# Changing a minibinder's interface with an HMA domain

The target is an HMA domain-containing protein from Actinomycetota.

Target sequence: MTTSTFTVSGMTCGHCVSSVREEVSEIPGVTTVEVDLPTGLLTVTAATPVDSEAVSRAVKEAGYAVTASS

Starting binder: SPDNAAEEERDGVQVVVILNPVLGRVEIRWRPEGERARYLFVPAPAGLSDEEILDVVERGARENEDLSRYISPEEVRRMAERALQ

Predicted complex (target, then binder):
């Protein structure tokens, strides 16, 4: 299992978090998605290393933007 | 509203209306049962009055044929009004 972290901008409430979680969970191999609303921190755990561009596309699909990744 | 949001669940669909001042828009999300969420983002730049926000939301909802199948534009407007409170 590998864990990757991203910072997401534009989320304002729990419904925003739910939309991001839903879209990111659709990426093949993703097992856990955690979002901390106050910080915008998105933590993705996957069986294989997740493509950061796939995460960025999923976040954008939910209506938000990744501003940093690690 | 404590979240700047309003939610309704009805007839197998969940609808959420979110005021997003960070992005200057109103976000309308609906999820029919067993399906993925769908999204409509209505621009609402800073400086609009509450009534102007409600007007742009109702117009945006009316113009979205898929959303209109599940909830009337007038009800979306009422949800936005609750979210403003």
């Amino acid at each position: 299992m590998t864990t990757s972290t991203f910072t997401v901008s534009g989320m304002t409430c729990g419904h925003c978090v739910s939309s991001v979680r839903e879209e990111v969970s659709e990426i093949p191999g993703v097992t856990t998605v955690e979002v901390d609303l106050p910080t915008g921190l998105l933590t993705v755990t996957a069986a294989t290393p997740v493509d950061s561009e796939a995460v960025s596309r999923a976040v954008k699909e939910a209506g938000y933007a990744v501003t940093a990744s690690s | 509203s404590p979240d700047n949001a309003a939610e309704e669940e009805r007839d197998g669909v969940q609808v959420v209306v979110i005021l997003n001042p960070v992005l200057g828009r109103v976000e309308i999300r609906w999820r029919p049962e067993g399906e993925r969420a769908r999204y409509l983002f209505v621009p609402a730049p800073a400086g609009l009055s509450d009534e102007e926000i409600l007007d742009v939301v109702e117009r945006g909802a009316r113009e979205n044929e898929d959303l209109s199948r599940y909830i009337s534009p007038e009800e979306v407007r009422r949800m936005a009004e609750r979210a403003l409170q």

All structures and binding outcomes here are computed predictions, not measurements.

## The third strand and nearby loop

The starting binder serves as the template until a mutant outperforms it. With serine in place of Glu27 and tyrosine in place of Arg31, both on the third strand, computed binding goes down. Ser27 loses the hydrogen bond and packing with target Tyr64, while Tyr31 trades a salt bridge to target Glu22 for a hydrogen bond and packing. Either change could be responsible.

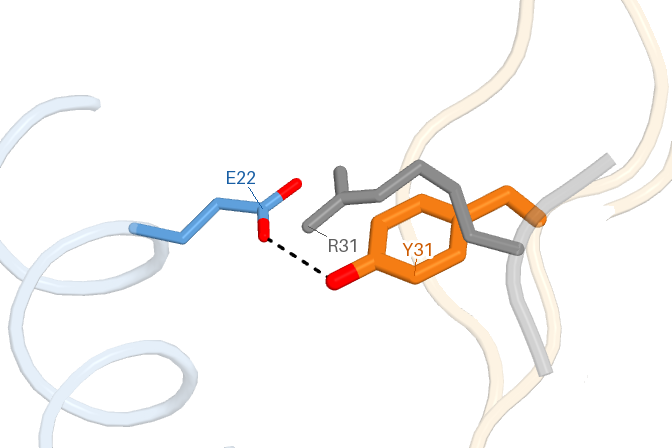
Tyrosine (orange) in place of Arg31 (gray), beside target Glu22 (blue). Here and below, any dashes link polar atoms that lie close in one sampled model; the text counts only contacts that most of the models share.

Phenylalanine in place of Leu23, together with alanine in place of Arg31, is predicted to diminish binding sharply. The template's loop leucine rests against target Gly10 and Tyr64, and alanine cannot keep the salt bridge to target Glu22. The mutant cannot be placed reliably, leaving the cause unresolved.

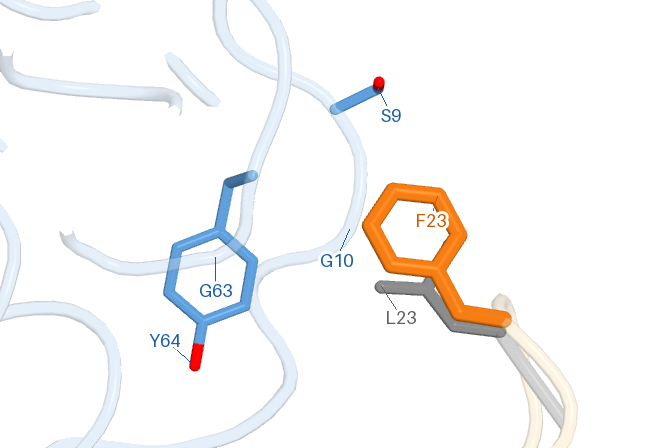
Phenylalanine in place of Leu23, near target Gly10 and Tyr64.

## Around target Cys16 and Tyr64

Valine in place of Ile18, on the second strand, leaves computed binding about level. The smaller side chain loses target Cys16 but still touches Cys13 and His15, which apparently suffices. The template keeps isoleucine.

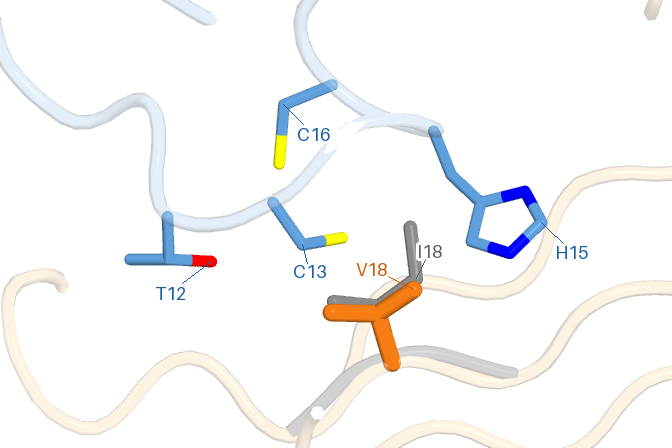
Valine in place of Ile18, near target Cys13, His15 and Cys16.

Isoleucine in place of Glu27 is predicted to be harmless, though no improvement, and is not kept. Packing against target Tyr64 survives without the hydrogen bond, suggesting that covering this ring matters more than bonding to it. Elsewhere, binder Arg25 loses its bond to the target Gly63 backbone, and other new contacts may compensate.

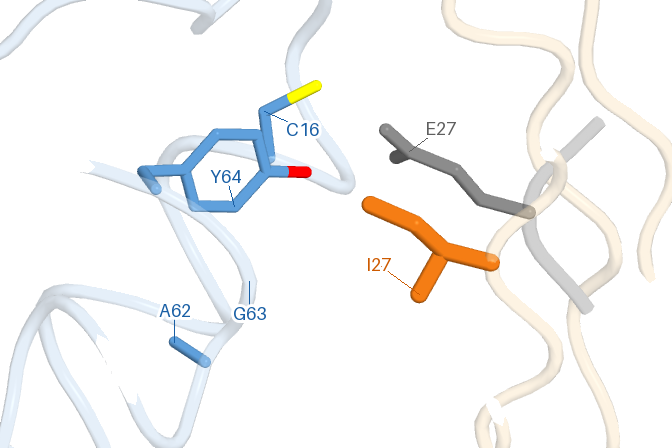
Isoleucine in place of Glu27, near target Gly63 and Tyr64.

The mutant with tyrosine in place of Asn20, on the second strand, is predicted to bind far worse. Asparagine donates or accepts a hydrogen bond at the target Gly10 backbone. A bulky ring may not fit there, although no dependable complex emerges to show this.

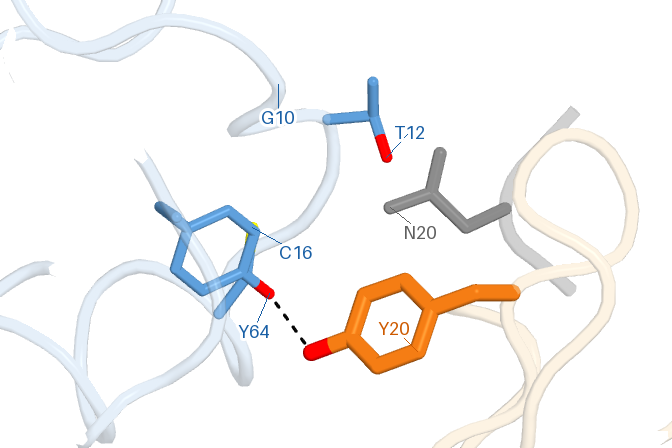
Tyrosine in place of Asn20, near target Gly10 and Thr12.

## Target Ser19 and the Gly10 loop

Isoleucine in place of Arg29, on the third strand, sends computed binding far down. Arginine lies against target Ser19 and hydrogen-bonds to it, a bond no hydrocarbon side chain can supply. The mutant's position on the target is uncertain.

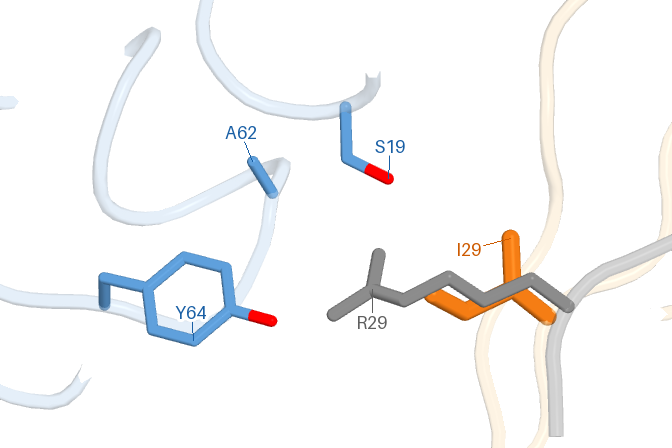
Isoleucine in place of Arg29, near target Ser19.

Aspartate in place of Leu23 is predicted to be very harmful. No trustworthy arrangement results, plausibly because a charge is costly to bury where leucine covers target Gly10 and Tyr64.

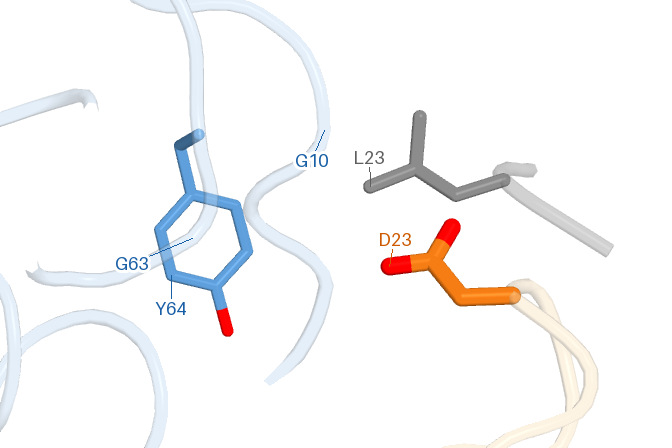
Aspartate in place of Leu23, near target Gly10 and Tyr64.

With glutamate in place of Tyr39, on the fourth strand, the mutant is far inferior by the score. Tyrosine spans target Ser19 and Ala62 and hydrogen-bonds to target Glu23. Glutamate lacks the ring and may repel that acid, though its own contacts cannot be established.

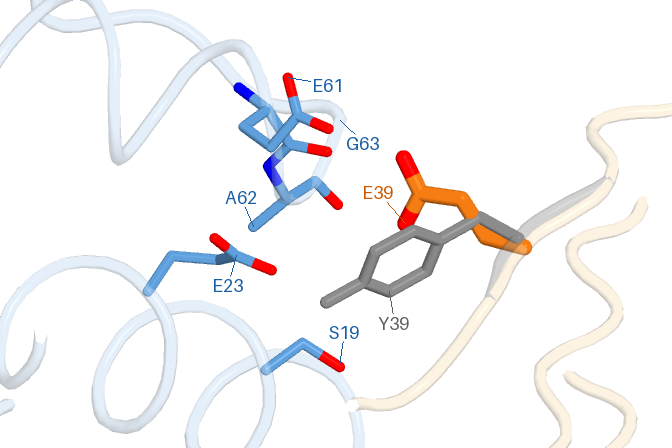
Glutamate in place of Tyr39, overlaid on the template's pose near target Ser19, Glu23 and Ala62.

Threonine in place of Arg29 is predicted to diminish binding greatly. The complex is poorly defined. Threonine can form hydrogen bonds, but is probably too short to reach target Ser19.

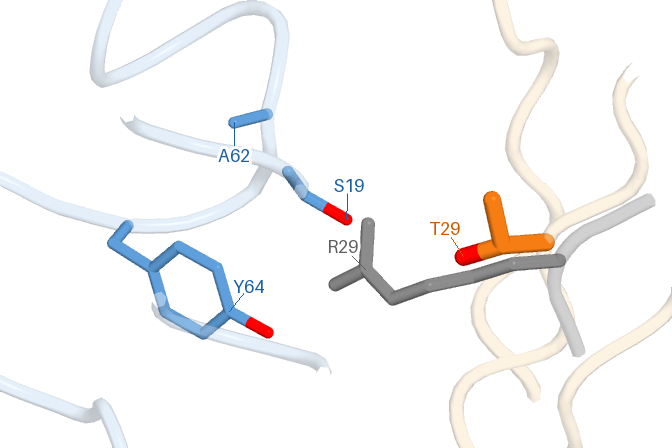
Threonine in place of Arg29, near target Ser19.

## The sheet against the target's helices

Lysine in place of Arg31 is predicted to boost binding, and this mutant becomes the template. Lysine preserves the salt bridge to target Glu22 and also lies against that residue, while binder Tyr39 gains packing with target Glu23. The benefit seems to be a closer fit with the same charge.

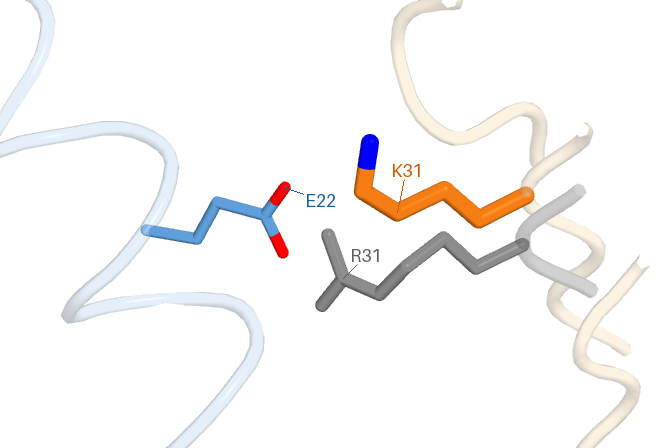
Lysine in place of Arg31, beside target Glu22.

With histidine in place of Glu27, computed binding goes up, and the change joins Lys31 in the template. Histidine retains the hydrogen bond and packing with target Tyr64, and its ring also covers target Gly63. Binder Phe41 gains contact with target Ala62. The broader packing may outweigh binder Asn20 losing touch with target Thr12.

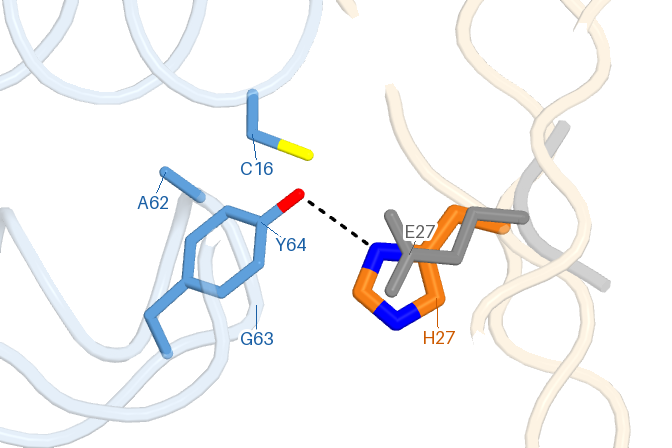
Histidine in place of Glu27, near target Gly63 and Tyr64.

Tyrosine in place of Phe41, on the fourth strand, is predicted to be very harmful. The ring stays against target Gly63, leaves Ala62, and gains hydrogen bonds to the target backbone at Glu61 and Gly63. These contacts do not explain so large a drop.

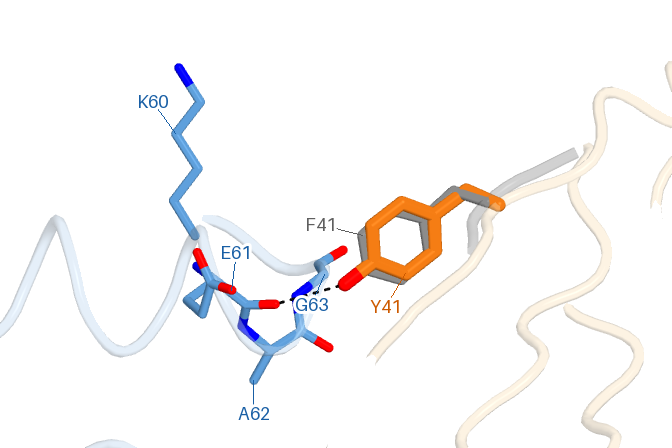
Tyrosine in place of Phe41, near target Glu61, Ala62 and Gly63.

The mutant carrying threonine in place of Tyr39 is predicted to bind much worse. In this template, tyrosine contacts target Ser19, Glu23, Glu61 and Ala62, whereas threonine only grazes Glu61. Binder Lys31 also loses its salt bridge, so the large ring appears to steady neighboring contacts.

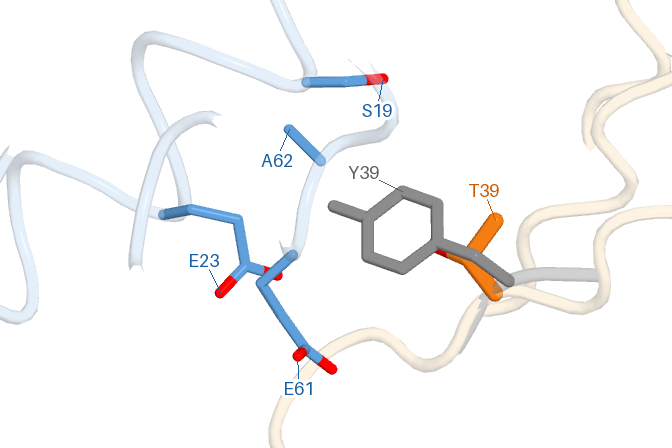
Threonine in place of Tyr39, near target Ser19, Glu23, Glu61 and Ala62.

For tyrosine in place of Arg29, computed binding goes down steeply. Arginine here hydrogen-bonds to target Ser19 and the His15 backbone, while tyrosine hardly reaches Ser19. A rigid ring seems a poor substitute for a long, flexible, positive side chain.

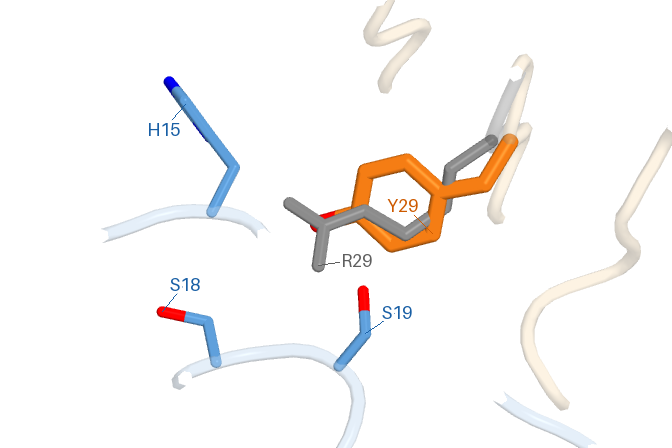
Tyrosine in place of Arg29, near target His15 and Ser19.

Valine in place of Ile18, combined with histidine in place of Phe41, is predicted to be helpful, and both enter the template. Val18 keeps target His15 and exchanges Cys16 for Cys13. His41 rests on target Gly63 and bonds to the Glu61 and Gly63 backbone, while binder His27 loses its bond to target Tyr64. Tyrosine at position 41 makes the same backbone bonds, so histidine's smaller ring may accommodate them better. Valine alone is neutral on the starting template, but neither change is isolated on this one.

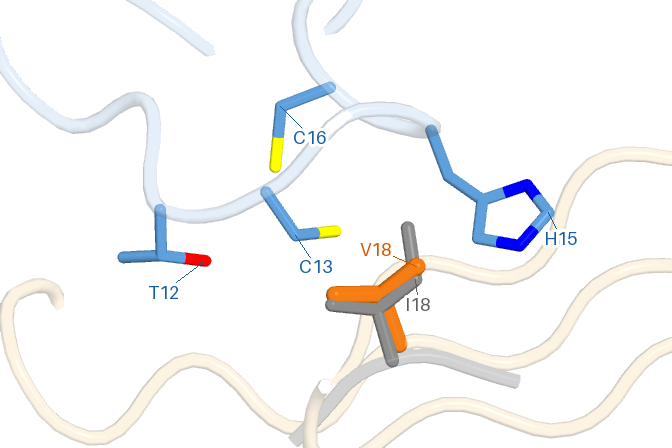
Valine in place of Ile18, near target Cys13, His15 and Cys16.

## The rim of the interface

Tyrosine in place of Arg36, in a binder loop, is predicted to diminish binding severely. Arginine forms a salt bridge with target Glu23 and leans on Glu26. The mutant has no convincing placement, perhaps because this acidic patch needs a positive partner.

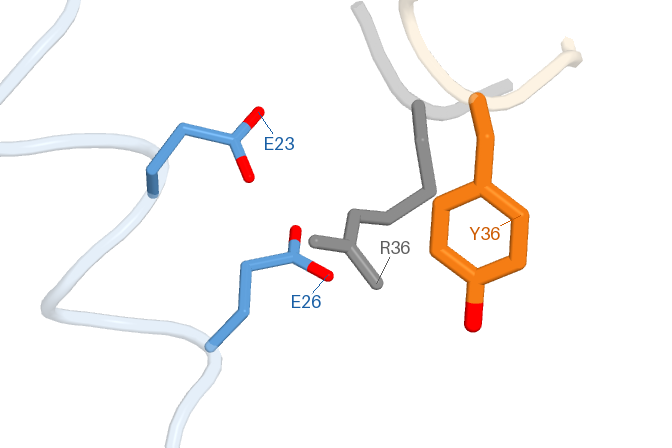
Tyrosine in place of Arg36, near target Glu23 and Glu26.

With lysine in place of Glu7 and glutamate in place of Arg29, the mutant is far inferior by the score. In the template, first-strand Glu7 touches target His15 and Arg29 bonds to target Ser19; the new contacts are uncertain. Losing arginine could suffice, given the other changes there, but the charge reversals are not tested separately.

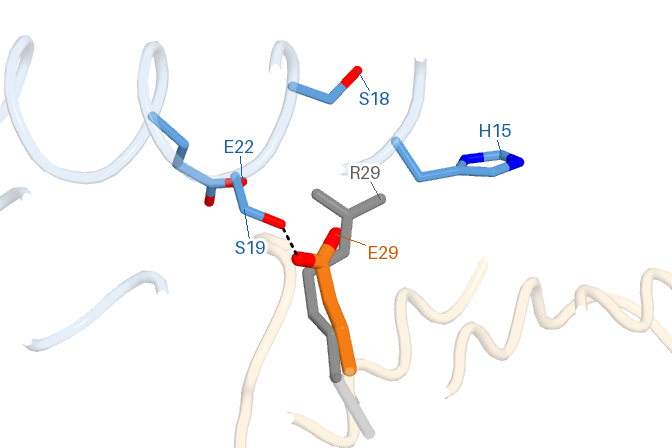
Glutamate in place of Arg29, near target Ser19 and Glu22.

Aspartate in place of Asn20, alongside isoleucine in place of Val22, takes computed binding far down. Asn20 bonds to the target Gly10 backbone, and Val22 sits against target Thr12. Either the new charge or the added bulk could interfere, and the complex is too uncertain to tell which.

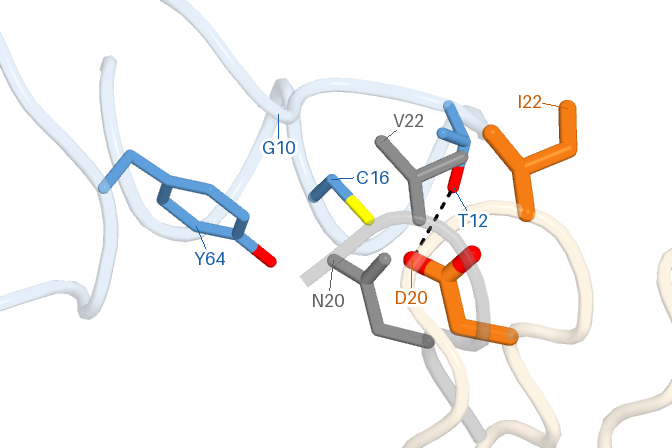
Aspartate in place of Asn20 and isoleucine in place of Val22, near target Gly10 and Thr12.

## The whole interface

The best design carries Val18, His27, Lys31 and His41. It is predicted to bind far better than the start, with a confidently modelled interface.

Final binder: SPDNAAEEERDGVQVVVVLNPVLGRVHIRWKPEGERARYLHVPAPAGLSDEEILDVVERGARENEDLSRYISPEEVRRMAERALQ

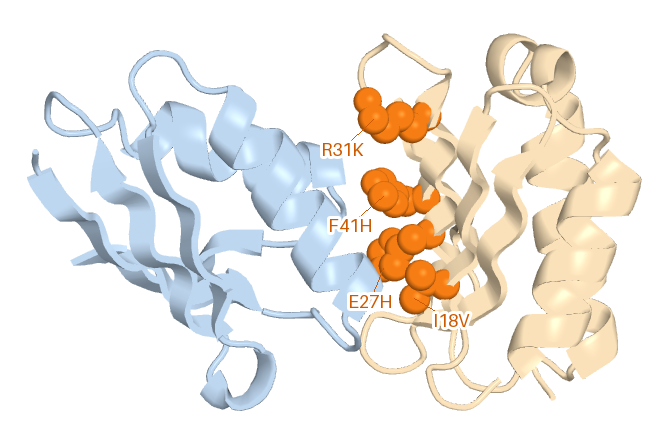
The final complex, with the target pale blue, the binder pale orange and changed side chains as orange spheres.

The predictions favor positive side chains facing the target's acidic helix: binder Lys31 at target Glu22, Arg36 at target Glu23, and Arg29 reaching target Ser19. They also favor the large ring of binder Tyr39 spanning both helices.

Near target Gly63 and Tyr64, the best design uses compact polar rings at binder positions 27 and 41, with the benefit at 41 seen only alongside Val18. Either valine or isoleucine at position 18 suits target His15, while binder Asn20 and Leu23 suit the target's Gly10 loop.

The predictions argue against replacing binder Arg29, neutralizing Arg36, shrinking Tyr39, putting an acid at position 23, or putting tyrosine at 20 or 41. Extra hydrogen bonds alone do not ensure better computed binding.